The target is a MarR-family transcriptional regulator from Actinomycetes, and the sequence shown may be one domain of it. Proteins of this family typically bind DNA and switch bacterial genes on or off.

Target sequence: MSKVSIAFDVLHALAVKGMAQAGPLAVSSGVSGDELNEELARITEEGLANHMAGRGLWRITPDGRAKHAQLLHEQLTDDTRQRLRPLYEQFLPLNTTFKETCTRWQIRGGAANDHTDTAYDQGLIGELGEIHAAAAGLIGRLAQVAARFGRYADRLADALTRVRGGEVKAFTGVLNESYHDIWMELHKDLLLSLDIDRATEEARQN

The binder is a nanobody of 113 residues, a single antibody domain that reaches its target mainly through three loops, CDR1, CDR2 and CDR3. Residues are numbered sequentially along each chain, not by an antibody scheme.

Starting nanobody: QVQLQESGGGLVQPGGSLRLSCAASGTDVSLGLMGWYRQAPGKERELVASILGRRIIRYAESVEGRFTISRDNVKNTLYLQMNSLKPEDTAMYYCRDDLQNSWGQGTQVTVSS

Every structure and every outcome described here is computed, not measured in a laboratory, so statements about binding are predictions.

The site is a helical surface on the target built from two stretches of sequence. The first supplies Q90, P93, L94, T97, E100, T101 and R104; the second supplies G126, E127, E130, I131 and A134. It is a mixed surface. P93, L94, I131 and A134 offer nonpolar contact, while E100, E127 and E130 bring negative charge, with R104 as a positive exception. A binder here has to satisfy both characters at once. The starting nanobody has no predicted pose reliable enough to assign contacts, so it serves as the first baseline without a contact map.

### Round 1: I56H and R58A

This round makes two substitutions in the binder's CDR2: I56H puts a polar ring in place of a greasy side chain, and R58A trims a long, positively charged side chain to a methyl group. The pair is a poorer predicted binder than the baseline, which stays as it was. Neither the old nor the new version has a pose that can be relied on, so the contacts offer no explanation. Because the two changes come together, the loss can't be assigned to either one.

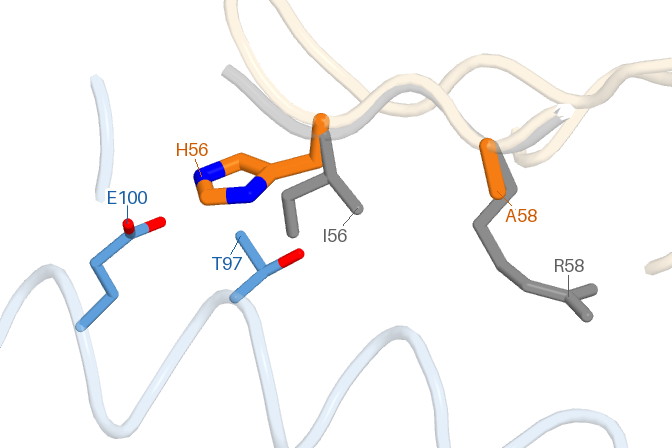
Close-up of I56H and R58A, with the old binder laid onto the new pose: old side chains gray, new ones orange, and target residues T97 and E100 blue. Each close-up shows one of several predicted models, with close polar atoms joined by dashes; the text follows the consensus of the predictions, so the two can differ.

### Round 2: L99F

In CDR3 of the binder, L99F replaces a branched aliphatic side chain with a larger aromatic one. Computed binding goes up, and this version becomes the baseline. It also comes with a pose clear enough to read: F99 lies against the target's Q90, L94 and A134, bridging the two stretches of the site. There is no earlier contact map to compare with, but a likely reason for the gain is that the phenyl ring covers more of this largely nonpolar patch than leucine can.

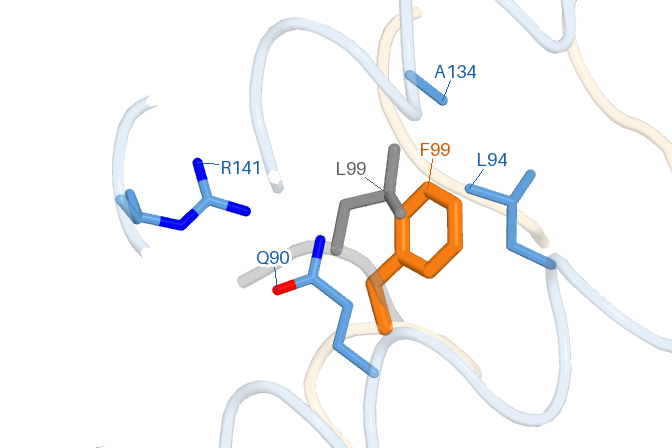
Close-up of L99F in CDR3, with target residues Q90, L94, A134 and R141.

### Round 3: R55K

R55K, in the binder's CDR2, swaps one positively charged side chain for another. Predicted affinity is essentially unchanged, and the baseline is kept. In the baseline, R55 rests against G126, E127 and E130, forms a salt bridge with E130, and hydrogen-bonds to E130 through its own backbone. K55 keeps the backbone bond and the contact with G126 and E130, but loses the salt bridge and the contact with E127. Lysine's retained positive charge beside these acidic residues may be why so little changes.

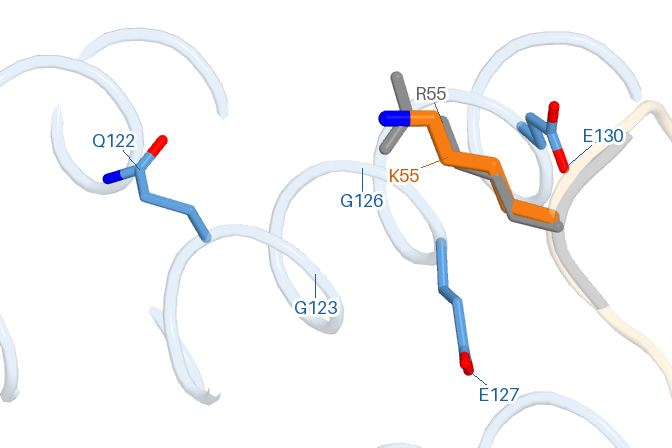
Close-up of R55K in CDR2, with target residues Q122, G123, G126, E127 and E130.

### Round 4: R54Y

One position earlier in CDR2, R54Y exchanges a charged side chain for an aromatic one. It is a far poorer predicted binder, so the substitution is dropped. R54's one listed contact is a hydrogen bond from its backbone to the target's E130, and the tyrosine version has no dependable pose in which to look for it. Since that bond doesn't use the side chain, losing arginine's side chain doesn't directly account for so large a drop. The contacts leave this result unexplained.

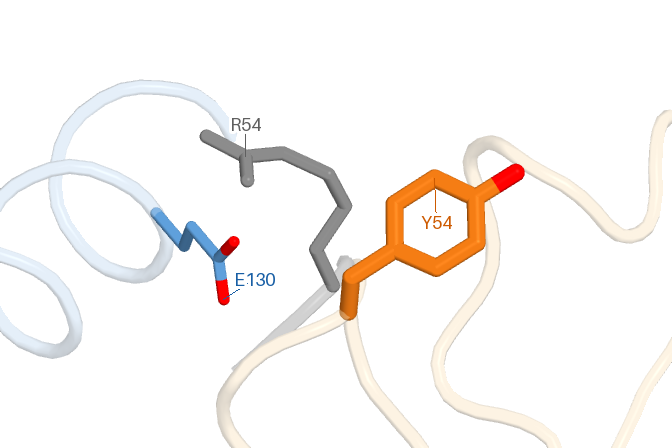
Close-up of R54Y in CDR2, with target residue E130.

### Round 5: L52Y

L52Y, also in CDR2, puts a bulky aromatic side chain with a hydroxyl where a leucine stood. The substitution is expected to reduce affinity greatly, and the baseline carries on without it. L52 makes only light contact with the target's L94 and E130, yet with tyrosine the pose can no longer be trusted. One plausible reading is that the position has little room for a larger side chain, so that a residue with modest contacts of its own can still upset the fit around it.

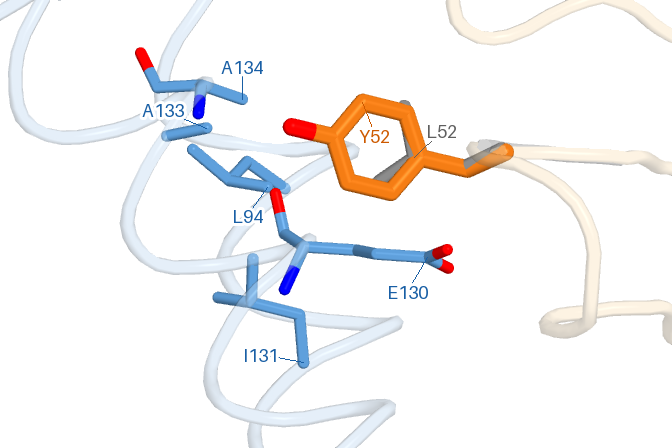
Close-up of L52Y in CDR2, with the variant laid onto the earlier design's pose and target residues L94, E130, I131, A133 and A134.

### Round 6: L33Y and R54H

Here a CDR1 substitution, L33Y, is paired with a CDR2 substitution, R54H. Together they give a much poorer predicted binder, and neither is carried forward. In the baseline, L33 sits against the target's P93, a nonpolar contact, while R54 supplies its backbone hydrogen bond to E130. With both residues changed, no reliable pose remains and neither contact can be confirmed. Tyrosine's extra size at position 33 may be part of the problem, but the pairing with R54H prevents a firm assignment.

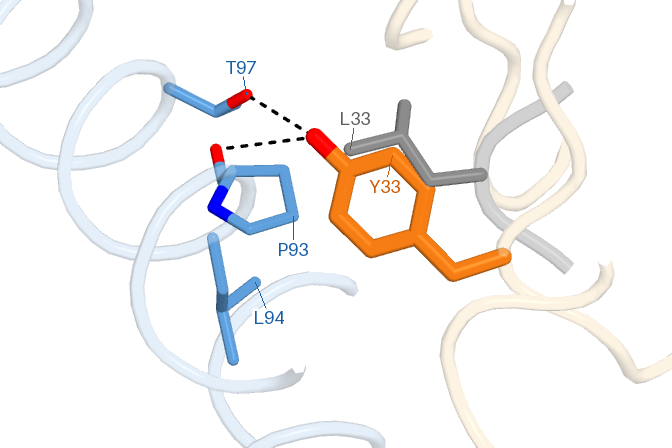
Close-up of L33Y in CDR1, with target residues P93, L94 and T97.

### Round 7: R54Y and R58K

R54Y returns, this time with R58K, a charge-preserving change further along CDR2. Computed binding goes down sharply, and the baseline holds. R58 is the binder's most connected polar residue in that baseline: it forms salt bridges with the target's E100 and E127 and a hydrogen bond to T101, despite having the like-charged R104 nearby. None of this can be placed with confidence in the variant. R54Y was just as damaging by itself, so this round says little about whether lysine could stand in for arginine at position 58.

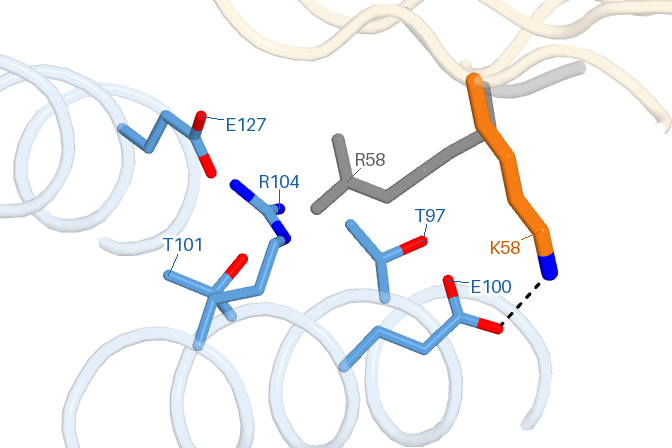
Close-up of R58K in CDR2, with target residues T97, E100, T101, R104 and E127.

### Round 8: I56T and R58P

Two CDR2 residues change again: I56T introduces a smaller, more polar side chain, and R58P replaces the arginine with an uncharged proline. Predicted affinity is far lower, and both substitutions are set aside. I56 had been nestled against the target's T97, E127 and I131, and R58 had its salt bridges to E100 and E127 and its hydrogen bond to T101. The variant has no dependable pose. Proline can't form those salt bridges, which probably contributes, though the share owed to I56T is unknown.

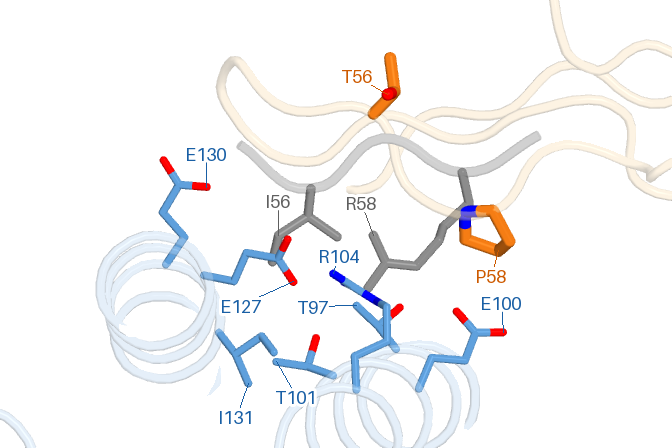
Close-up of I56T and R58P in CDR2, with the variant laid onto the earlier design's pose and target residues T97, E100, T101, R104, E127, E130 and I131.

### Round 9: R54E and I56V

The next CDR2 pair is R54E, which reverses a charge, and I56V, which shortens a nonpolar side chain slightly. The result is a far better predicted binder, and both substitutions enter the baseline. E54 keeps the backbone hydrogen bond to the target's E130. V56 still touches E127 and I131 but gives up T97. Elsewhere, L52 now lies against A134, and R58 gains a side-chain hydrogen bond to the backbone of T97. These new contacts may help explain the gain, but the round can't show which substitution brings them about.

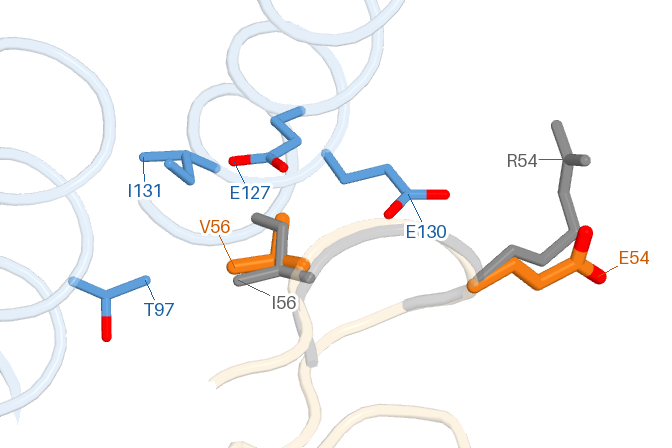
Close-up of R54E and I56V in CDR2, with target residues T97, E127, E130 and I131.

### Round 10: D98M

D98M, in CDR3 next to F99, trades a negatively charged side chain for a long nonpolar one. It is expected to enhance affinity, and it joins the baseline. Both residues meet the same target residue, P93, so the partner stays the same while the chemistry changes. Methionine is probably the better match because P93 is nonpolar and gives aspartate's charge nothing to pair with.

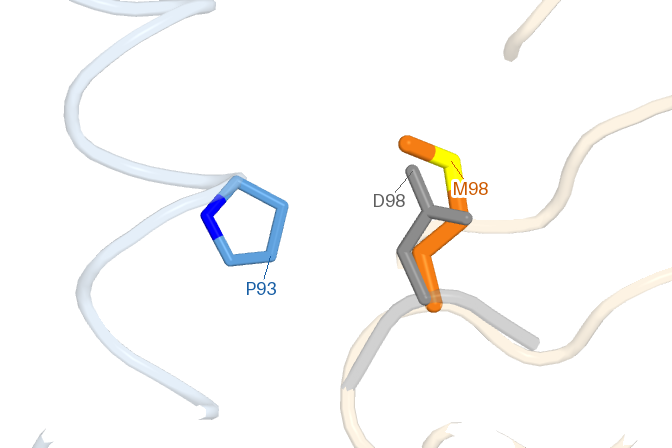
Close-up of D98M in CDR3, with target residue P93.

### Round 11: G53L

G53L gives a nonpolar side chain to a CDR2 glycine, which has none. This makes a poorer predicted binder, and the glycine stays. G53 only skims the target's E130, whereas L53 presses against it more fully. More contact doesn't help here, perhaps because a greasy side chain gains little from a charged glutamate.

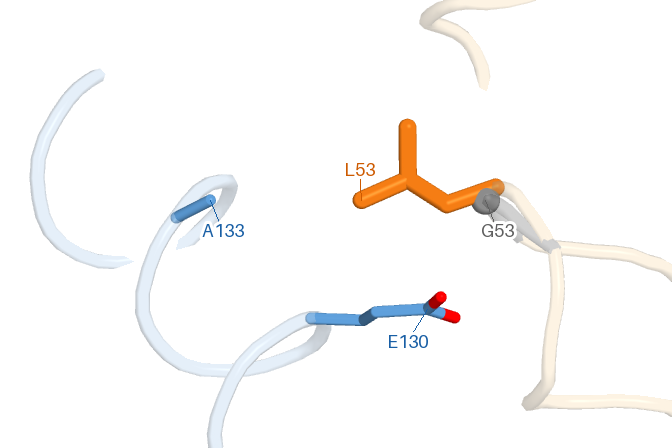
Close-up of G53L in CDR2, with target residues E130 and A133.

### Round 12: E54Y

E54Y puts tyrosine at position 54 once more, now in the current baseline. Computed binding barely moves, and E54 is retained. Before and after, the residue's listed contact is the same backbone hydrogen bond to the target's E130, which fits a side chain that matters little here. The same tyrosine was very costly in round 4, when positions 56 and 98 were also different, so its effect appears to depend on the rest of the binder.

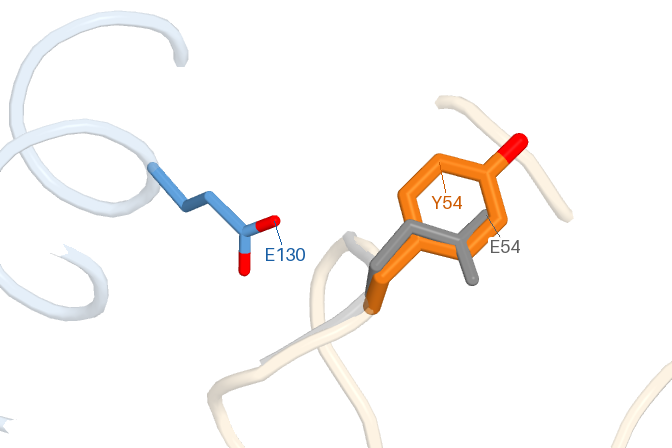
Close-up of E54Y in CDR2, with target residue E130.

### Round 13: G53R

G53R places a long, positively charged side chain at the CDR2 glycine. Predicted affinity stays about level, and the baseline is not replaced. R53 makes fuller contact with the target's E130 than glycine does, but R55 loses its contact with E127. The gain and the loss may roughly cancel. Arginine's charge, opposite to that of E130, may also explain why it is tolerated better than leucine.

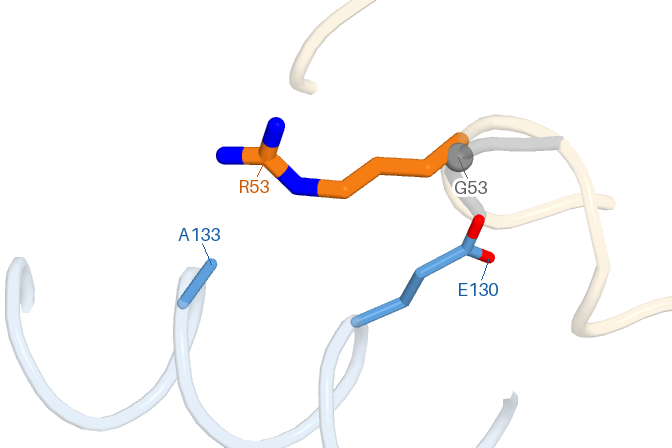
Close-up of G53R in CDR2, with target residues E130 and A133.

### Round 14: F99L

F99L restores the original CDR3 leucine while leaving every other residue of the baseline in place. The reversal is a poorer predicted binder, so phenylalanine remains. F99 sits firmly against the target's Q90, L94 and A134; L99 reaches the same three and R141, but only lightly. This agrees with round 2: the smaller side chain probably covers the patch less well.

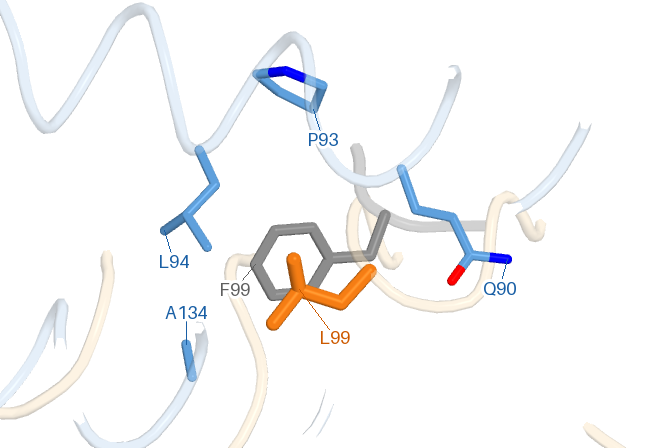
Close-up of F99L in CDR3, with target residues Q90, P93, L94 and A134.

### Round 15: L33T

L33T, in CDR1, substitutes a smaller side chain carrying a hydroxyl for leucine. It is expected to reduce affinity severely, and L33 is kept. The baseline leucine rests against the target's P93; with threonine there is no trustworthy pose. Less nonpolar surface facing the proline is a likely cause, and this time no second substitution clouds the comparison.

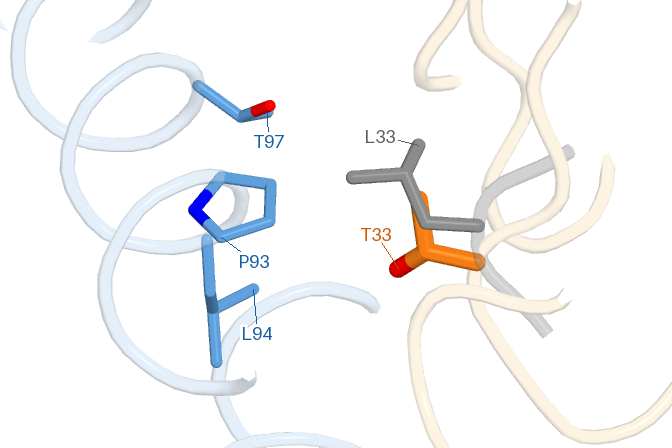
Close-up of L33T in CDR1, with target residues P93, L94 and T97.

### The best design

The overall best is the baseline set in round 10. It differs from the starting nanobody by L99F, R54E, I56V and D98M, is a far better predicted binder, and has a confidently predicted interface.

Final nanobody: QVQLQESGGGLVQPGGSLRLSCAASGTDVSLGLMGWYRQAPGKERELVASILGERVIRYAESVEGRFTISRDNVKNTLYLQMNSLKPEDTAMYYCRDMFQNSWGQGTQVTVSS

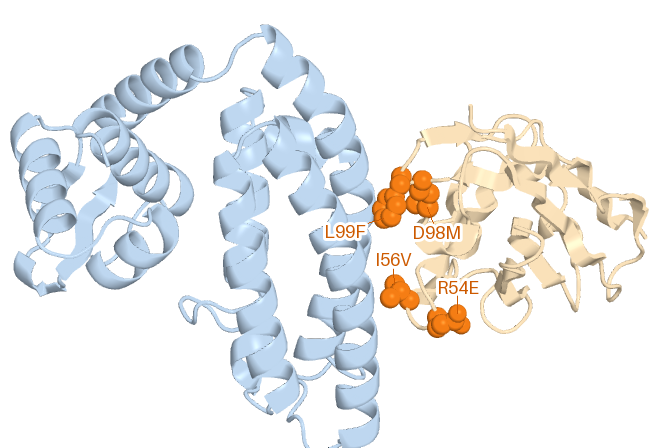
The whole final complex, with the target pale blue, the binder pale orange, and the side chains that differ from the start shown as orange spheres.

### What this target wants from a binder

The predictions favor nonpolar side chains of the right size over the target's P93, L94, I131 and A134. Position 99 is the best supported: phenylalanine beats leucine in both directions of the swap. Position 33 favors leucine, since threonine alone is very costly and tyrosine failed alongside another change. Position 52 also favors leucine over tyrosine, and position 98 favors methionine over aspartate against P93.

Facing the acidic residues E100, E127 and E130, the predictions favor positive charge. At position 55, arginine and lysine serve about equally well. R58 has the richest set of polar contacts and looks worth keeping, but its replacements were only tried beside other substitutions, so its own importance is inferred.

The remaining CDR2 positions call for more caution. Valine at 56 arrived together with glutamate at 54, and their joint gain can't be divided. In the final setting, 54 accepts glutamate or tyrosine, with its backbone making the contact. At 53, glycine is sufficient, arginine adds nothing clear, and leucine is best avoided.

Above all, the predictions advise against shrinking or adding polarity to the nonpolar contacts at 33 and 99, and against judging a substitution by its amount of contact alone.